Target, an EthD domain-containing protein: MLKFMVVVYRRADLTPEQFRRHFEQVHGPLAKKLPGLRRYVQNYVGADSSRESPGWDAIVELYFDDRAAMEAAWESAEGAASDADLPEFADMARTTWSVVEEVGVLP

Starting antibody Fv, with VH and VL each numbered sequentially: VH: EVQLVQSGAEVKKPGASVKVSCKASGYILINTVIHWVRQAPGQGLEWIGGIKLIFEKPIYRRKFQGRVTMTADTSTSTVYMELSSLRSEDTAVYYCARKDLSKVGYWGQGTLVTVSS VL: DVQVTQSPSSLSASVGDRVTITCRSSQSIDPSDPFNFLSWYLHKPGKAPQLLIYEISKLESGVPDRFSGSGSGTDFTLTISSLQPEDFATYYCMQDDRHRLTFGQGTKVEIK

Predicted starting complex, target first:
């Protein structure tokens, strides 16, 4: 199982509400159609009275069977549509991604 | 700000190899591709190949298959193009160019490679 | 393999003239195909190529609006509505099919 993560920063000209609405209602439906996608999770900053905002606005988790499956997803029409939509809500100067190695310390 | 900065001019003898670097700065999209394009004296622009950064997987023009190798170092955002078995007709200015989405819009300054005896 | 042919190979024009350059692809371009694009570039000696038009007709940021692109199927056109002294250059169309780039042979525009 391969995990791909995106750290998403909101575009400066959008409110948090505009960002969340587009991400959930427009981008999410596009990205969930990626071929071979096993799991897709959007993690938004939650209410936490003990701290200020962490700076980022969402962390995205995408799961694929392997690298070949992930590469095929990004080369698909669905991948192109998802990638093209990212600038509609994300700060492209700050938003970043990586394949990650998941280490289960407590299974 | 997106910039592409290439390594300096090279003078090579026939049969040698040359390795040109291209350092990309600024943001990287998931489907960003770095292309290599050359222009020989008196000729038009000629595509050599490209490498998608997320995959580090090159696509080569058939003409160059077997003589060109493209690699990426994602930790430094640097792409390399190596052309082997150089001939005088490989004398050209070599450009790297960055594709994001539908655009190939950012170009390096060019690297002159001269192949002479 | 895709073939891309430009016409004319060169032309001479005066400042203020309307200039038209044509580009023909051996492969029809479907605008709904998210992996096939047509672009136009300006190239001057000693400088990197400059993107003018992408996706057939979209003007790149910072490019003067005297430049426009049009066309469909296999036939595409770059138009300069009123030629300026800085427009002396070689112009290229380029087709990008699934990350494989094909340039036209170029059109040299000379100011008369």
């Amino acid at each position: 199982m391969l995990k791909f993560m995106v750290v998403v920063y909101r575009r400066a000209d959008l409110t948090p509400e505009q960002f969340r609405r587009h991400f959930e209602q427009v981008h999410g439906p596009l990205a969930k159609k990626l071929p071979g996608l096993r799991r897709y999770v959007q993690n938004y900053v939650g209410a936490d009275s003990s701290r200020e905002s962490p700076g980022w606005d969402a962390i995205v988790e995408l799961y694929f069977d392997d690298r070949a499956a992930m590469e095929a997803a990004w080369e698909s029409a669905e991948g192109a549509a998802s990638d093209a939509d990212l600038p509609e809500f994300a700060d492209m100067a700050r938003t970043t991604w990586s394949v990650v190695e998941e280490v289960g310390v407590l299974p | 700000e997106v910039q592409l900065v290439q390594s300096g001019a090279e003078v090579k003898k026939p049969g040698a190899s040359v390795k040109v670097s291209c350092k990309a700065s600024g943001y990287i999209l998931i489907n960003t591709v770095i292309h290599w394009v050359r222009q020989a004296p008196g000729q038009g622009l000629e595509w050599i190949g490209g490498i998608k950064l997320i995959f580090e997987k090159p696509i080569y023009r058939r003409k160059f298959q077997g003589r060109v190798t493209m690699t990426a170092d994602t930790s430094t955002s640097t792409v390399y193009m190596e052309l082997s078995s150089l001939r005088s007709e490989d004398t050209a200015v070599y450009y790297c160019a960055r594709k994001d989405l539908s655009k190939v819009g950012y170009w390096g300054q060019g690297t002159l490679v001269t192949v002479s005896s | 393999d895709v073939q891309v042919t430009q016409s004319p190979s060169s032309l001479s024009a005066s400042v203020g003239d309307r200039v038209t350059i044509t580009c023909r692809s051996s492969q029809s371009i479907d605008p709904s195909d998210p992996f096939n694009f047509l672009s136009w570039y300006l190239h001057k000696p000693g400088k990197a190529p400059q993107l003018l038009i992408y996706e057939i007709s979209k003007l790149e940021s910072g490019v003067p609006d005297r430049f426009s692109g049009s066309g469909s199927g296999t036939d595409f056109t770059l138009t300069i509505s009123s030629l300026q002294p800085e427009d002396f250059a070689t112009y290229y169309c380029m087709q990008d099919d699934r990350h494989r780039l094909t340039f036209g042979q170029g059109t040299k525009v000379e100011i008369k």

All structures and binding effects described here are computed predictions, not measurements.

## Round 1: VH Y27W + VL F35H

VH Y27W + VL F35H is predicted to be neutral, and the starting design remains the parent. In CDR-H1, tryptophan rests against target M92 just as tyrosine does. In CDR-L1, VL F35 lies across target E75, S76, A77 and A80, whereas histidine gives up the alanines and adds a hydrogen bond to the E75 backbone. Elsewhere, VH F55 gains a backbone hydrogen bond to target R67, and VH I54 loses target F4. These gains and losses may simply cancel.

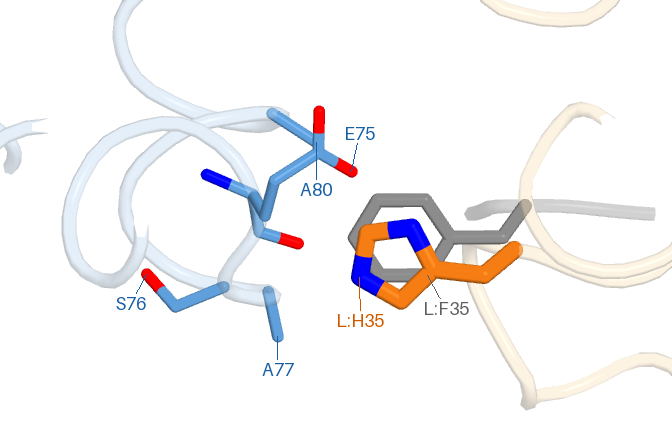
VL F35H beside target E75, S76, A77 and A80, with the old side chain gray, the new one orange and target residues blue. The close-ups each come from a single predicted structure, whose polar contacts are dashed; the text goes by what most predictions agree on, which may be fewer bonds.

## Round 2: VH L29Y + N31L

With VH L29Y + N31L the modelled interface improves, and both substitutions are carried forward. VH L29 only grazes the target, while the longer tyrosine reaches target D83, P87 and M92; proline and methionine are natural partners for an aromatic ring. VH N31 touches just target D83, but leucine spreads over W74, E75 and A80 and hydrogen-bonds to D83 through its backbone. Broader nonpolar contact probably explains the gain, although this round cannot divide the credit.

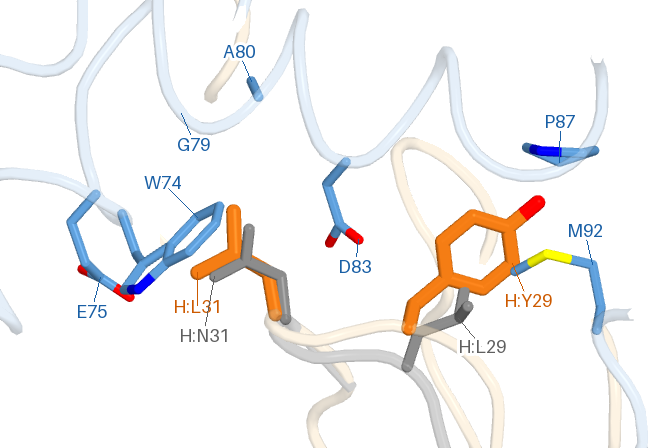
VH L29Y + N31L among target W74, E75, A80, D83, P87 and M92.

## Round 3: VH K52Q + F55H

VH K52Q + F55H is inferior by the score and is dropped. In CDR-H2, glutamine reduces the lysine's salt bridge with target E75 to a hydrogen bond. Histidine bonds to target E71 and E75, but forfeits the phenylalanine's contact with M70 and W74 and its backbone hydrogen bond to R67. The new polar bonds seem a poor exchange for a charge pair and a well-seated hydrophobic ring.

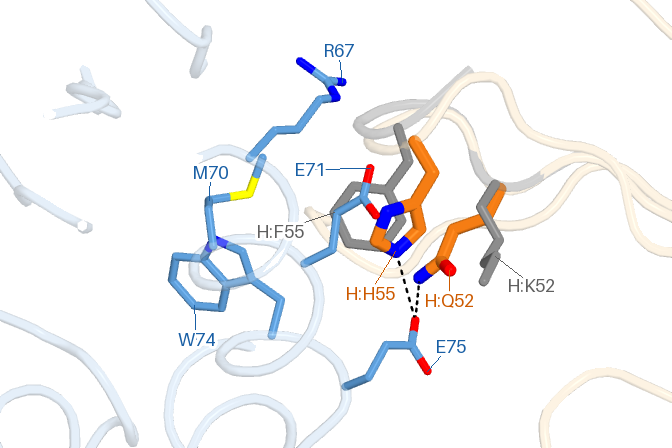
VH K52Q + F55H with target R67, M70, E71, W74 and E75.

## Round 4: VL R98K

VL R98K is level with the parent by the score and is not adopted. Neither arginine nor lysine at this CDR-L3 position holds a lasting contact with the target in these models, and the positive charge is conserved. VH K57 comes into contact with target E71, without evident benefit.

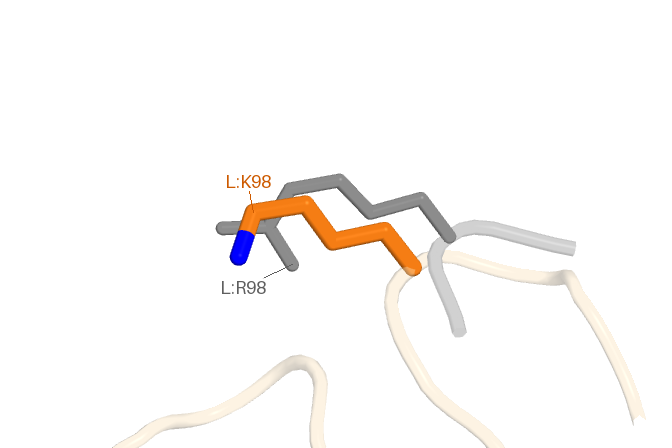
VL R98K, with no target residue near enough to be drawn.

## Round 5: VH L31A + VL P34V

The VH L31A + VL P34V variant is expected to be a weaker binder, so the parent stands. Alanine keeps the backbone hydrogen bond to target D83 but is too short to cover W74, E75 and A80 as leucine does. At VL 34, valine and proline both touch target A77. The shortened VH side chain is therefore the likelier cause, though it is not tested alone.

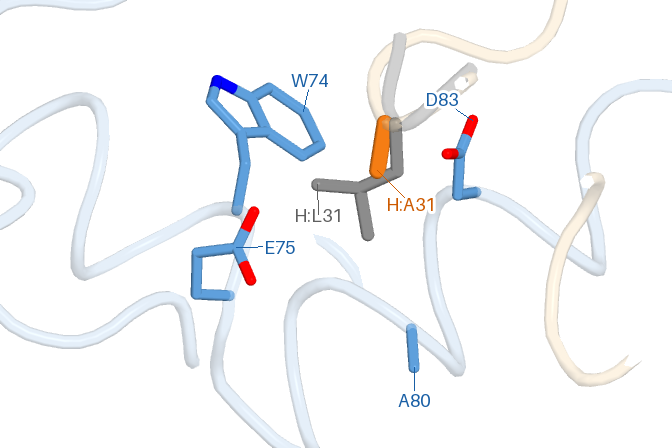
VH L31A facing target W74, E75, A80 and D83.

## Round 6: VH I28G

VH I28G is predicted to be beneficial and joins the parent. Isoleucine only brushes target M92, and glycine is similarly peripheral to M92 and W97. Meanwhile VL P34 gains target A80, and VH L31 loses target W74. These contacts do not explain the result. One possibility is that glycine's backbone freedom lets CDR-H1 settle more comfortably.

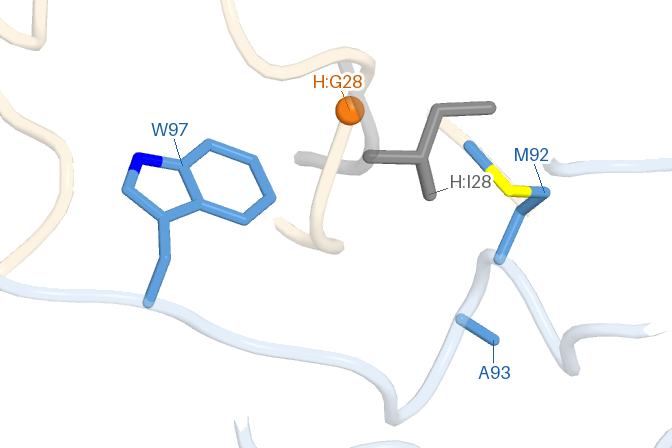
VH I28G near target M92, A93 and W97.

## Round 7: VH L31F

The modelled interface deteriorates sharply with VH L31F, and leucine stays. Phenylalanine retains the contact with target E75 and the backbone hydrogen bond to D83, and even adds W74. The losses are elsewhere: VH Y29 leaves target D83, and VL H99 loses its hydrogen bond to target E75. The bulkier, stiffer ring appears to fit only by displacing other parts of the interface.

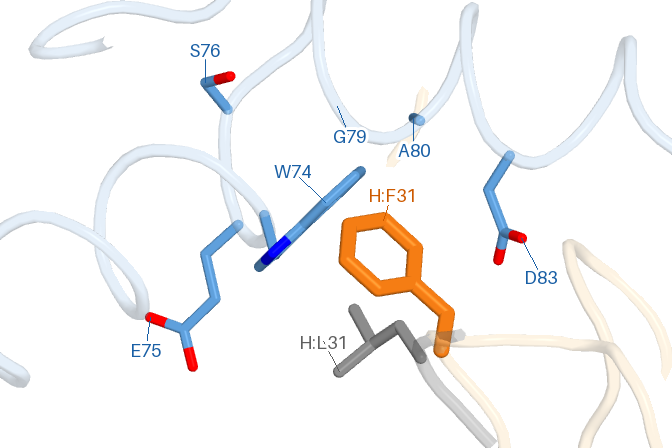
VH L31F amid target W74, E75, S76, G79, A80 and D83.

## Round 8: VH G28M + VL F35L

VH G28M + VL F35L is far inferior by the score, and neither substitution is kept. Methionine, like glycine, only skims target M92 and W97, so it may cost flexibility for nothing in return. Leucine at VL 35 holds target E75 but lacks the phenylalanine's reach to S76 and A80. Other contacts also go: VH Y29 with target M92, VH F55 with target E75, and VL P34 with target A80. Either substitution could drive this loosening.

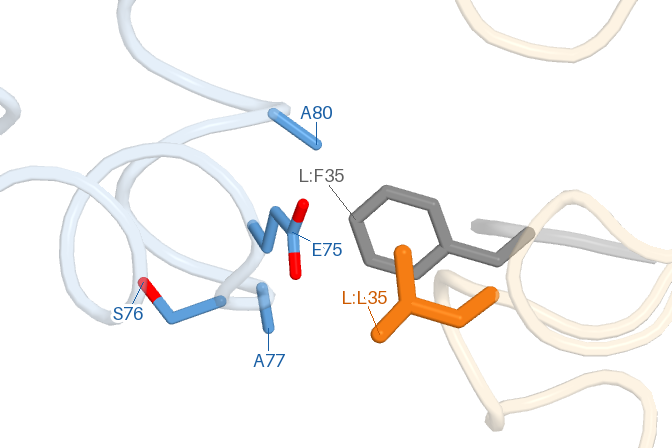
VL F35L alongside target E75, S76, A77 and A80.

## Round 9: VL L38F

VL L38F leaves the modelled interface about as good as before, and the parent is retained. Neither side chain engages the target steadily. VL P34 slips off target A80, which suggests that this contact matters little by itself.

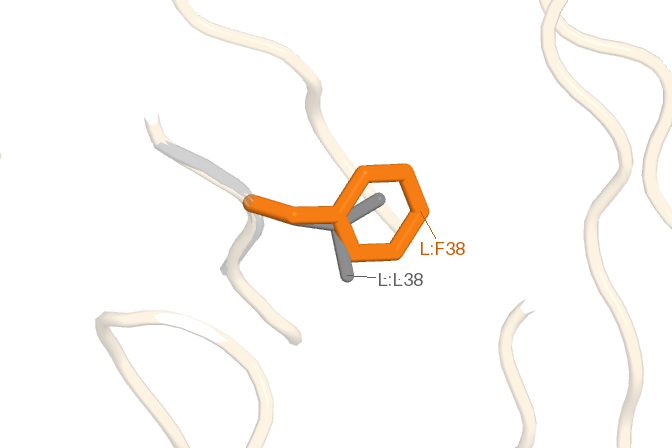
VL L38F, with no target residue within drawing range.

## Round 10: VH I30L + VL F35P

VH I30L + VL F35P is expected to give a much weaker binder and is set aside. Leucine reproduces the isoleucine's contacts with target F4, W74, D83 and W97, including the backbone hydrogen bond to D83. Proline, however, loses the phenylalanine's hold on target E75, S76 and A80, and neighbouring VL P34 also leaves A80. Suspicion falls mainly on proline, which removes the aromatic surface and constrains the loop, but a cost from VH I30L cannot be excluded.

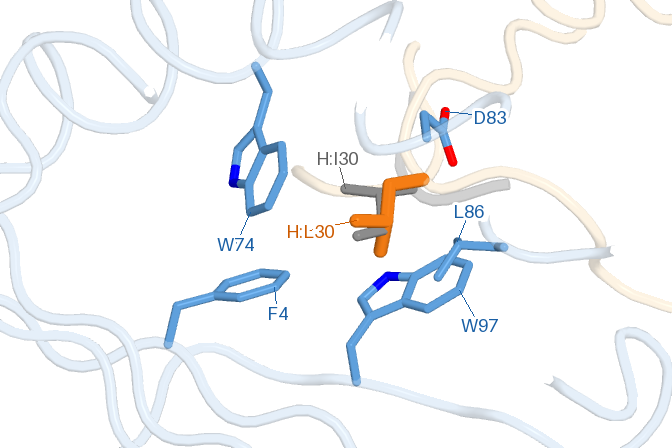
VH I30L surrounded by target F4, W74, D83, L86 and W97.

## Round 11: VH K52D

VH K52D is predicted to be strongly deleterious, so lysine is kept. The salt bridge to target E75 disappears, and the short, negative aspartate finds no stable partner. VL H99 also loses its hydrogen bond to target E75, while VL P34 and F35 lift off target A80. Together with round 3, this single substitution argues for a positive charge facing target E75.

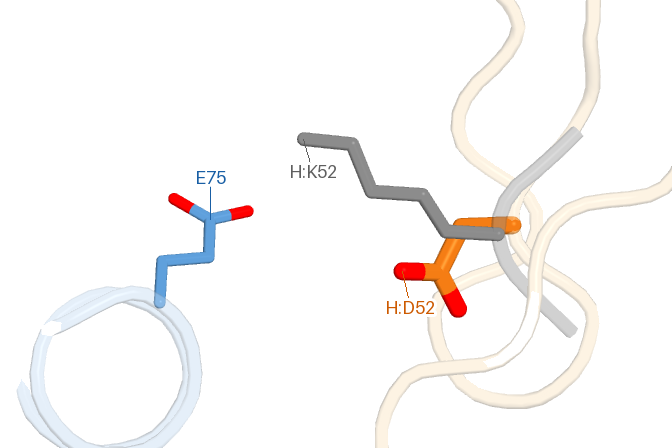
VH K52D opposite target E75.

## Round 12: VH Y27F + Y29E

With VH Y27F + Y29E the modelled interface deteriorates greatly, and the parent is unchanged. Phenylalanine at VH 27 settles against target T96, whereas tyrosine makes only glancing contacts. Glutamate at VH 29 still touches target D83 and P87, but loses M92 and brings a negative charge close to D83. Repulsion and lost hydrophobic contact are the plausible causes, although the two substitutions are not separated.

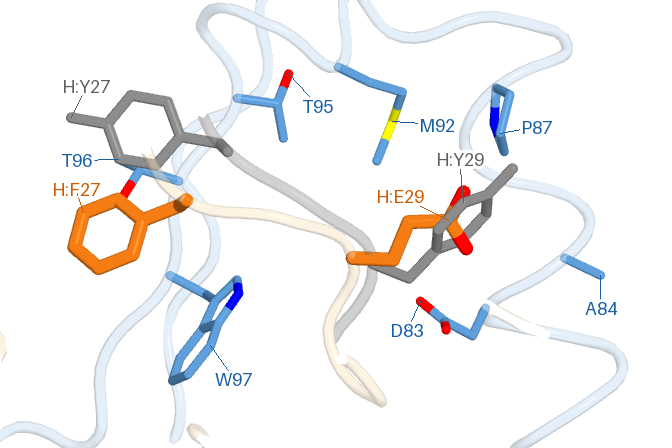
VH Y27F + Y29E with target D83, P87, M92, T95, T96 and W97.

## Round 13: VH Y29M + L101D

By the score, VH Y29M + L101D is inferior, and it is not carried forward. Methionine keeps the tyrosine's contacts with target D83 and P87 but exchanges M92 for A84. In CDR-H3, VH L101 lies against target D83 and A84, while aspartate hardly reaches A84. An acid is probably unwelcome so near target D83, and losing the tyrosine ring may also hurt. New VH L31 contacts with target W74, A80 and D83 do not compensate.

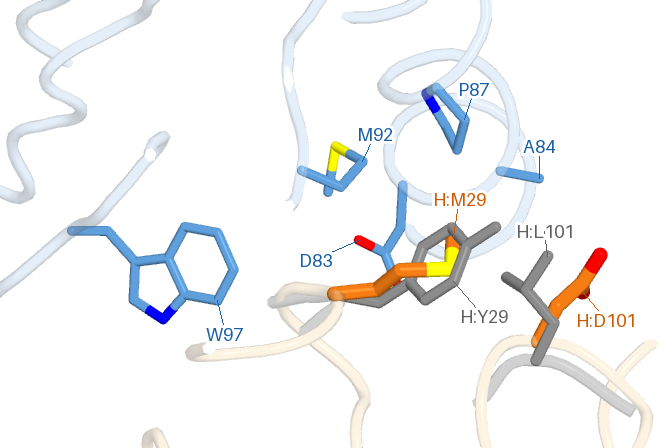
VH Y29M + L101D beside target D83, A84, P87, M92 and W97.

## Round 14: VH I54T + VL K58N

The VH I54T + VL K58N variant is expected to be a much stronger binder and becomes the parent. Threonine, branched like isoleucine, preserves contact with target F4 and W97 and adds a hydrogen bond to W97. VH L31 gains target W74, A80 and D83, while VH L101 loses D83. VL 58, in CDR-L2, has no persistent target contact as either lysine or asparagine. The new hydrogen bond is the most direct explanation, but an indirect contribution from VL K58N remains possible.

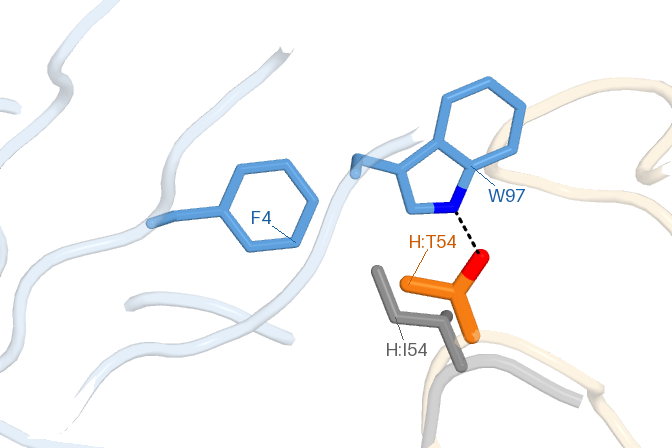
VH I54T against target F4 and W97.

## Round 15: VH L31N

VH L31N, a return to the starting residue, is predicted to be deleterious, and leucine remains. Asparagine touches target W74, bonds to its backbone and keeps the backbone hydrogen bond to D83, but loses the leucine's close fit against E75, A80 and D83. VH F55 and VL R98 also lose their contacts with target E75. A new hydrogen bond from VH Y27 to target T96 does not offset this. Alongside the alanine and phenylalanine variants, the result suggests that VH 31 suits a medium-sized hydrophobic side chain.

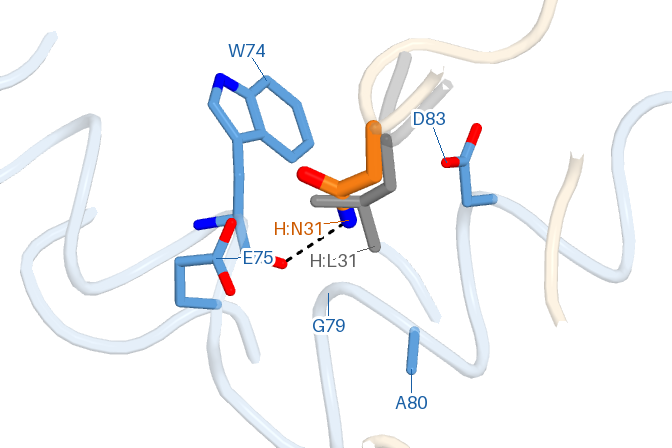
VH L31N next to target W74, E75, G79, A80 and D83.

## The resulting design

The best design comes from round 14 and is far superior to the start by the score. It carries VH I28G + L29Y + N31L + I54T and VL K58N.

Its sequence is: VH: EVQLVQSGAEVKKPGASVKVSCKASGYGYILTVIHWVRQAPGQGLEWIGGIKLTFEKPIYRRKFQGRVTMTADTSTSTVYMELSSLRSEDTAVYYCARKDLSKVGYWGQGTLVTVSS VL: DVQVTQSPSSLSASVGDRVTITCRSSQSIDPSDPFNFLSWYLHKPGKAPQLLIYEISNLESGVPDRFSGSGSGTDFTLTISSLQPEDFATYYCMQDDRHRLTFGQGTKVEIK

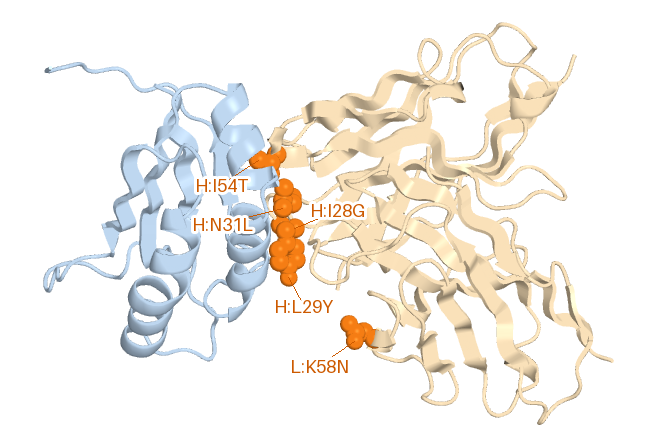
The whole final complex, with the target pale blue, the binder pale orange and side chains that differ from the start as orange spheres.

## What this target wants

The predictions favor a hydrophobic CDR-H1: tyrosine at VH 29 against target P87 and M92, isoleucine at VH 30 against target F4, W74 and W97, and leucine at VH 31 across target W74, E75 and A80. The loop meets target D83 with backbone hydrogen bonds and does best with glycine at VH 28. In CDR-H2, they favor lysine at VH 52 for target E75 and, on evidence from paired substitutions, a small hydrogen-bonding side chain at VH 54 for target W97 and phenylalanine at VH 55 for target M70 and W74.

Around this core, VH K57 pairs with target E71, VH L101 covers target A84, and VL R98 and H99 hydrogen-bond to target E75. A flat aromatic ring at VL 35 appears to suit target E75 and S76.

The predictions argue against acidic residues facing target E75 or D83, against making VH 31 tiny, polar or aromatic, and probably against leucine or proline at VL 35. New hydrogen bonds look most useful when they leave the existing hydrophobic contacts and the salt bridge to target E75 in place.